Designing an antibody Fv against a DUF3786 domain-containing protein

The surface this Fv covers, on a DUF3786 domain-containing protein from Chloroflexota, is a patch of strands bordered by an N-terminal loop and helix, a glycine-containing loop, and a loop carrying acidic residues and a phenylalanine. All structures and binding outcomes here come from prediction rather than measurement.

Target sequence: MGLKDKKLVNLQEIEGAVSPHTRQIDMALKTRKEALEYVADVPKLAEFIGGKAESLGIGEDWAISKEIFPGVQVFFIFNRADDEFPSNLRVLFSGDRIKLMKGEDLAGFVILYVIHMLRYVRDSNPGKQLPEVCYRV

Starting Fv: VH: QVQLVQSGAEVKKPGASVKVSCKAFGYTFTKHFIHWVRQAPGQGLEWVGWIKPKDGDTRYAQKFQGRVTMTRDTSISTAYMELSRLRSDDTAVYYCARPYGRNTVYFDSWGQGTMVTVSS VL: DIQMTQSPSSVSASVGDRVTIACQASQYIDNRLNWYQQRPGKAPQLLIYAANTLQSGVPSRFSGSGSGTDFTLTINSLQPEDFATYYCQQGFVSPVTFGGGTKLEIK

Co-folded model of the target and the binder:
Amino acid sequence: MGLKDKKLVNLQEIEGAVSPHTRQIDMALKTRKEALEYVADVPKLAEFIGGKAESLGIGEDWAISKEIFPGVQVFFIFNRADDEFPSNLRVLFSGDRIKLMKGEDLAGFVILYVIHMLRYVRDSNPGKQLPEVCYRV
Amino acid sequence: QVQLVQSGAEVKKPGASVKVSCKAFGYTFTKHFIHWVRQAPGQGLEWVGWIKPKDGDTRYAQKFQGRVTMTRDTSISTAYMELSRLRSDDTAVYYCARPYGRNTVYFDSWGQGTMVTVSS
Amino acid sequence: DIQMTQSPSSVSASVGDRVTIACQASQYIDNRLNWYQQRPGKAPQLLIYAANTLQSGVPSRFSGSGSGTDFTLTINSLQPEDFATYYCQQGFVSPVTFGGGTKLEIK
């Protein structure tokens, strides 16, 4: 079966109810999500990070999957800001080998690839004034 | 202002097919998925699948795989659900619904429902 | 698929009563739990999304709480129009799934 049948879980499902690394991920996403408003070409962003554009049917403006480790994928799920809500960036995980990963390693890979996405934003928007985080990549 | 208007009730015999339409108003049709949810008389809500109008991609609940086809015509802002090889337990009201949620799925707009009755 | 267990399946109450309805998910779903009201012969109507956010136009006597796997809908001071069937629904992933429903009947 294809990607459409994959079980998607949050970090709490992997680490347990306390999930000590969920806050680390949330902070990294919160400080960087607004930079992703500058992405015009989602397929090219996906290609840049070595991932794949996805349709998840969960209210996303776009989603990109990335195999971060053999048998382990992260899904980046983005919503643009509108009149009612700010932008939002969310991650979910899947894969046969996800139980082999520690939460700190998953958080590290998420942060790594979010920073990589910011490099794409910087490179694809020359001459624009971007969120400061785009220049710390 | 968002409105989903569905085609009228259908009566079918076992083995036939039915095609239900859902016309969208008041928003950009290609910006939102359309979900289909059914409800047998006196029963709860059951998800059938979704379609992405922009490119026609679909996902179906496993129990309907091979019997349901979802399509759309973006020129008239209309989604379709076709269910084949009908049987009596397919008797239900079929709803289309628009997901609005931000990084979640909640349905802020529903069609009025289409009753499909399958009887000998 | 994420199973949604809703309880009770029915409840009898009087106008003015306070009612609570519980919903439990088979995995962690953050706050991505929604509540719907369905009157006989009508489509479901959204009451609450994201566990505790009231949809526009919904009376303040409705409230939602919970996160993770355990969620509650509370209706304070029941009104005659509140006698209906209520459904929870997880919006965490596709396929979306619904609780079995709670029929709220007048005592």

Numbering runs sequentially along each chain, not by an antibody scheme, and binder residues are marked VH or VL. At the start, VH covers target S55 to I58 and reaches target F85 with CDR-H3, while VL lies against parts of target L8 to A17, plus R90 and L92. Each mutant is built on the running best and compared with it.

1. With VH F33Y, the Fv is predicted to bind the target more tightly. The CDR-H1 phenylalanine simply rests against target S55 and G57. Tyrosine keeps the G57 contact and adds hydrogen bonds to target E60 and the backbone of L56 and G57. Its hydroxyl probably satisfies polar groups that a bare ring can only cover. This mutant becomes the running best.

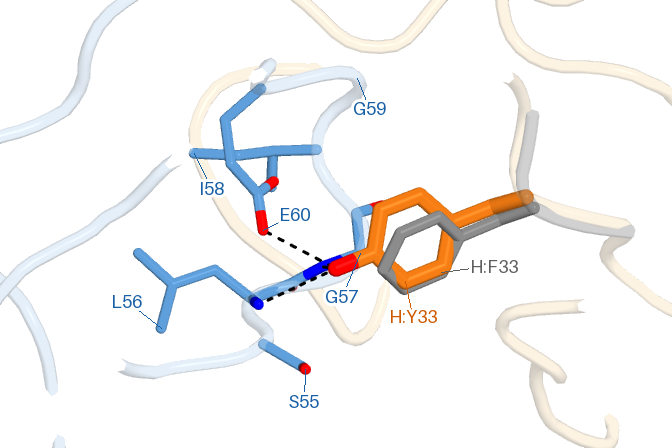
VH F33Y beside target S55 to E60, with the old side chain gray, the new one orange and target residues blue. Dashes in these pictures mark polar contacts in a single prediction; the text follows the consensus of the predictions, so the two can differ.

2. Here VH K52R with VL F92Y sharply lowers predicted binding. Beforehand, the CDR-H2 lysine hydrogen-bonds to target S55, and the CDR-L3 phenylalanine nestles against target V9, N10 and L92. Both replacements look conservative, yet the mutant cannot be placed reliably on the target, so there are no new contacts to show which is responsible. Neither is kept.

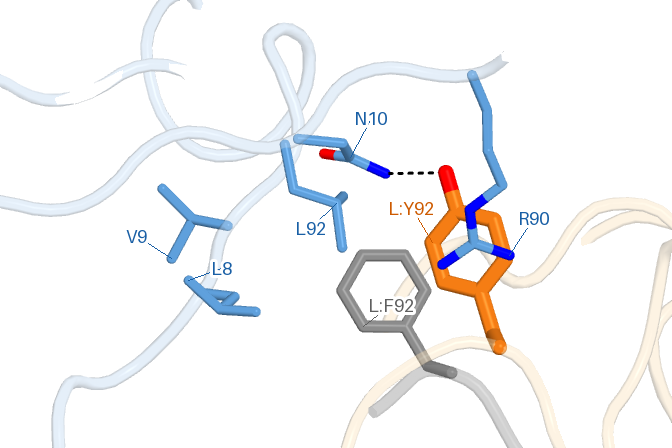
VL F92Y with target L8, V9, N10, R90 and L92.

3. The VH T58K plus VH P99V mutant shows greatly improved binding in the model. In CDR-H2, the threonine's backbone hydrogen bond to target K4 disappears, as do the K4 contacts of VH D57 and R59, and the new lysine finds no lasting partner. In CDR-H3, valine grazes target G57 to G59, where proline had no regular contact. VH N103 also gains a backbone-to-backbone hydrogen bond with target I58 and contact with I77. Removing proline may let the loop settle better, although the two replacements are not separated. Both carry forward.

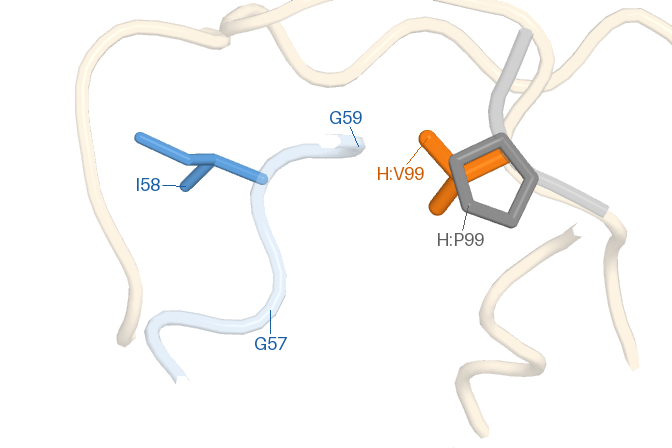
VH P99V with target G57, I58 and G59.

4. Given VH Y100R, the Fv is expected to bind about as before. This CDR-H3 tyrosine only skims target E84, whereas arginine forms salt bridges with target D82 and E84 and leans on F85. Meanwhile, VH N103 loses contacts with target I58, I77 and R90, which may cancel the benefit of pairing charges. Tyrosine stays.

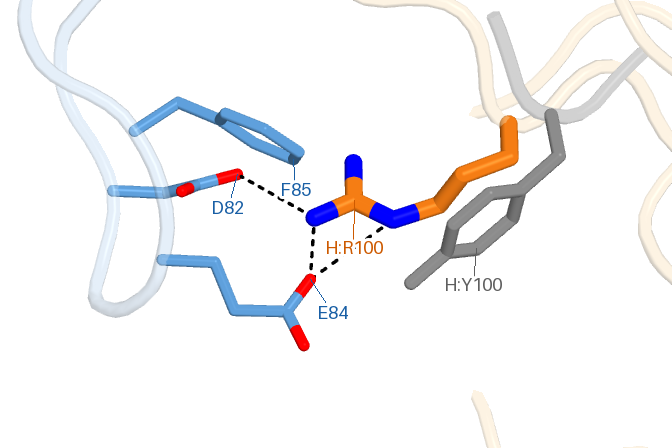
VH Y100R with target D82, E84 and F85.

5. With VL V93I, the modelled Fv binds much like the running best. Either side chain at this CDR-L3 position lies against target L8, so the extra carbon apparently finds little more hydrophobic surface to bury. Valine is retained.

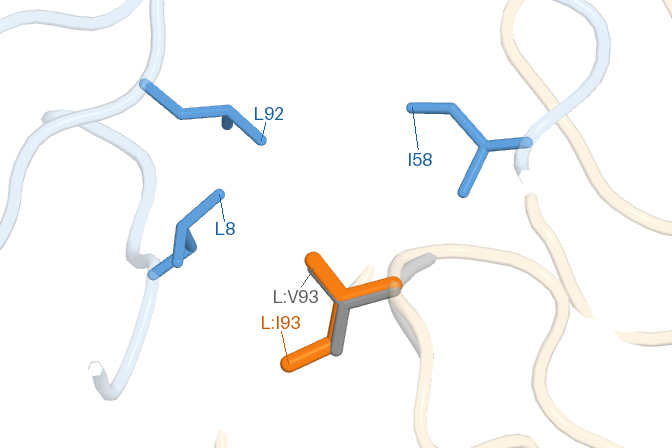
VL V93I with target L8, I58 and L92.

6. Here VH R59H with VL S94H lowers computed binding substantially. In CDR-H2, histidine trades arginine's faint contact with target S55 for one with K4. In CDR-L3, histidine preserves serine's hydrogen bond to the target L56 backbone, adds one to the K4 backbone, and sits against both residues. VL D30 loses its salt bridge to target R90, though VL F92 gains a backbone hydrogen bond there. These contacts do not readily explain so large a drop, and the pair is discarded.

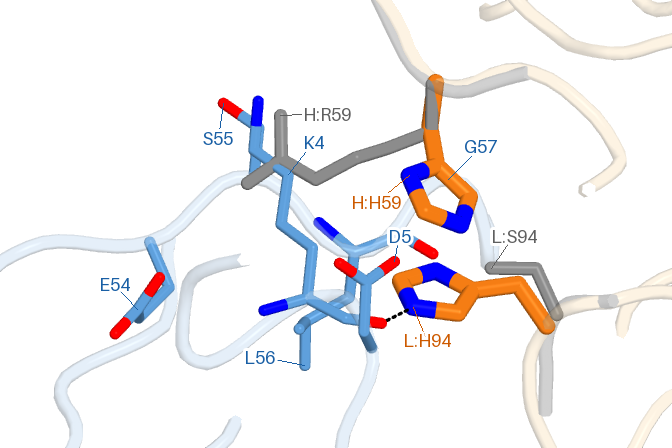
VL S94H and VH R59H with target K4, D5 and E54 to G57.

7. The VH N103D mutant shows reduced predicted binding. Asparagine lies against target I77 and R90, with backbone hydrogen bonds to I58 and N79. Aspartate exchanges these for a hydrogen bond to target N88, and neighbouring VH T104 also loses its backbone pairing with target I58. The side chains are nearly the same shape, which suggests that the site prefers a neutral amide, able to donate hydrogen bonds, to a carboxylate. Asparagine stays.

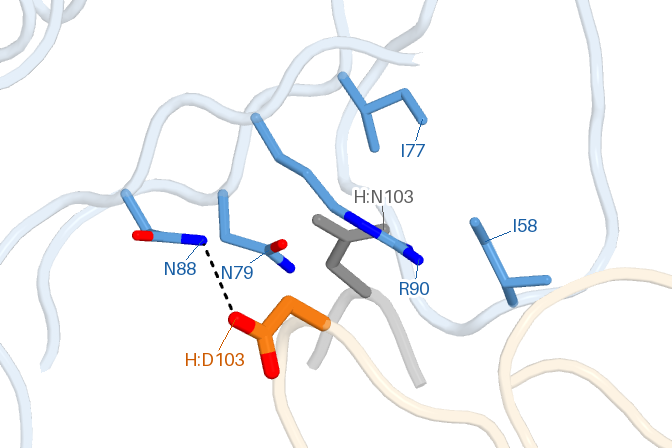
VH N103D with target I58, I77, N79, N88 and R90.

8. Given VL R32Y, the Fv is now predicted to bind more readily. The CDR-L1 arginine sits against target R90, putting positive charges close together. Tyrosine maintains the contact, presumably relieving that repulsion while offering an aromatic ring that suits arginine. VH N103 also gains hydrogen bonds to the backbone of target I77 and N88, although the salt bridge from VL D30 to target R90 is lost. This is the new running best.

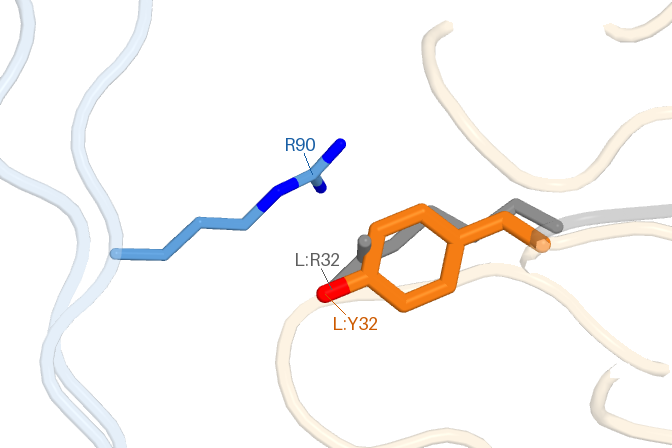
VL R32Y with target R90.

9. With VH Y33R and VL Y32R, the Fv is expected to bind far more loosely. The pair removes the tyrosine bonded to target G57 and E60 and the one lying against target R90. No dependable arrangement of the complex emerges. Undoing mutant 8 should cost something, but earlier designs dock with VL R32, so the VH replacement probably contributes too. Both tyrosines remain.

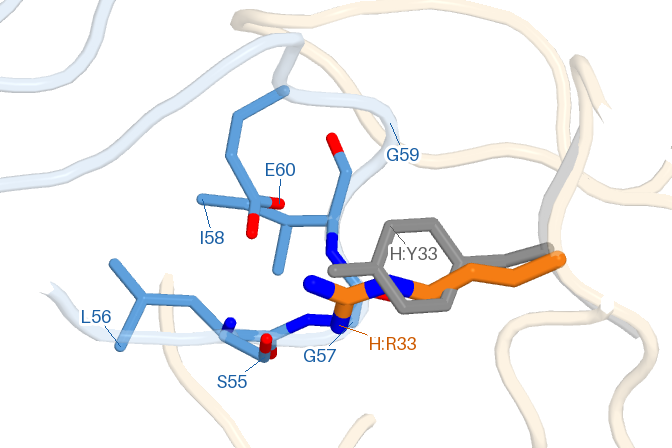
VH Y33R, laid onto the earlier design's pose, with target S55 to E60.

10. Here VH R102M keeps predicted binding roughly steady. The CDR-H3 arginine hydrogen-bonds to target N79 and the backbone of R80 and P86 while lying along F85. Methionine retains the F85 contact and makes a backbone hydrogen bond to N79. A long chain against the ring may be enough, or new bonds elsewhere, such as VH Y100 to target D82, may compensate. The running best keeps arginine.

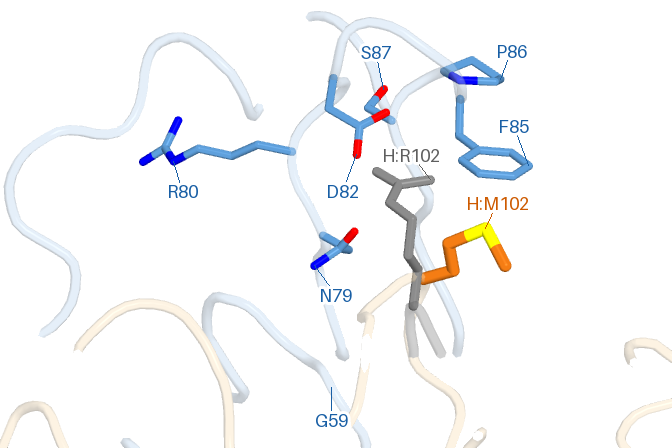
VH R102M with target N79, R80, D82, F85 and P86.

11. The VL F92W mutant shows greatly reduced binding in the model. Tryptophan still meets target N10 and L92 and keeps the backbone hydrogen bond to R90, but it gives up V9 and leans on R90. Nearby, VL Y28 loses its hold on target E13, and VL Q27 switches from the target L8 backbone to E13. The larger ring seems to disturb the seating of CDR-L1, and it is not kept.

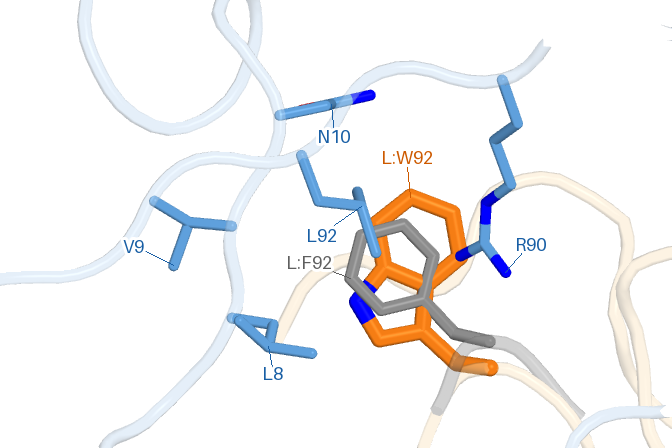
VL F92W with target L8, V9, N10, R90 and L92.

12. Given VH K52T and VH N103I, the Fv is predicted to bind much less readily. Lysine's glancing contacts with target S55 and D61 vanish. Isoleucine meets target F85 in place of asparagine's network with I58, I77, N88 and R90, and VH T104 loses its backbone bond to target I58. Losing the amide is a plausible cause, in line with mutant 7, but the threonine's share is unknown. Neither carries forward.

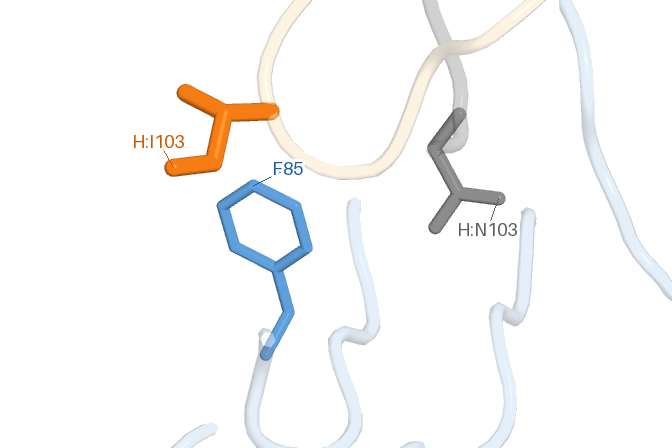
VH N103I with target F85, the old binder laid onto the new pose.

13. With VH Y33F and VH V99P, the modelled Fv binds far more loosely. Both restore starting residues. Phenylalanine still touches target G57 but lacks tyrosine's hydrogen bonds to G57 and E60. Proline gives up valine's light contact with that loop, and VH H35 loses its bond to the target G57 backbone. This agrees with mutants 1 and 3 without isolating the proline's cost. The running best is unchanged.

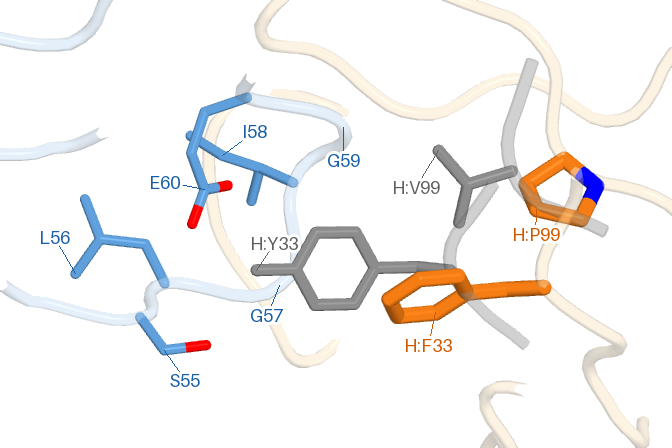
VH Y33F and VH V99P with target S55 to E60.

14. Here VH R102I with VH N103Y lowers expected binding steeply. Isoleucine contacts target N79, D82 and F85 but lacks arginine's bonds to the R80 and P86 backbone. Tyrosine merely brushes target N88, and neither it nor VH T104 pairs with the target I58 backbone. The ring may not fit where asparagine does, though either replacement could contribute. Both are dropped.

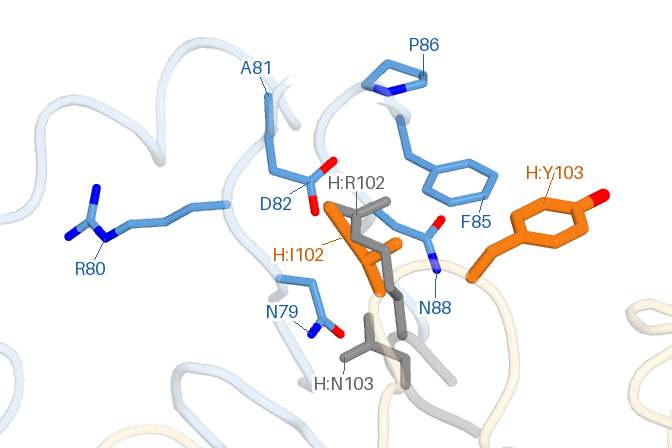
VH R102I and VH N103Y with target N79 to D82, F85, P86 and N88.

The best design overall is mutant 8, which carries VH F33Y, T58K and P99V together with VL R32Y. It is predicted to bind far better than the starting Fv, with a confidently modelled interface.

Final Fv: VH: QVQLVQSGAEVKKPGASVKVSCKAFGYTFTKHYIHWVRQAPGQGLEWVGWIKPKDGDKRYAQKFQGRVTMTRDTSISTAYMELSRLRSDDTAVYYCARVYGRNTVYFDSWGQGTMVTVSS VL: DIQMTQSPSSVSASVGDRVTIACQASQYIDNYLNWYQQRPGKAPQLLIYAANTLQSGVPSRFSGSGSGTDFTLTINSLQPEDFATYYCQQGFVSPVTFGGGTKLEIK

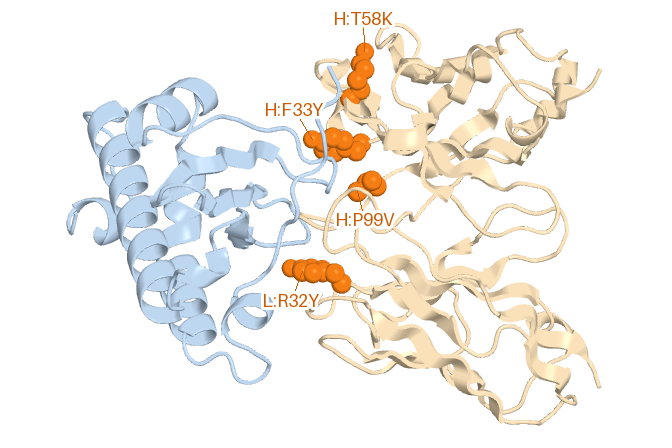
The whole final complex, with the target pale blue, the binder pale orange and side chains that differ from the start as orange spheres.

So what does this target want? Along target S55 to E60, the predictions favor partners for the backbone: a hydroxyl-bearing ring at VH 33, supported by VH H35 and W50, and main-chain pairing from VH N103 and T104 to target I58. They favor a small neutral amide at VH 103, and valine over proline at VH 99, with the caveat that valine arrives together with VH K58. On VL, they favor tyrosine at 32 against target R90 and phenylalanine at 92 against target V9, N10 and L92.

VH 100, VH 102 and VL 93 each tolerate the single replacement tried, without a predicted gain. The things to avoid are a positive charge facing target R90, extra bulk at VL 92, and replacements that pull CDR-H3 away from target I58, since even new salt bridges may only break even when that pairing is weakened.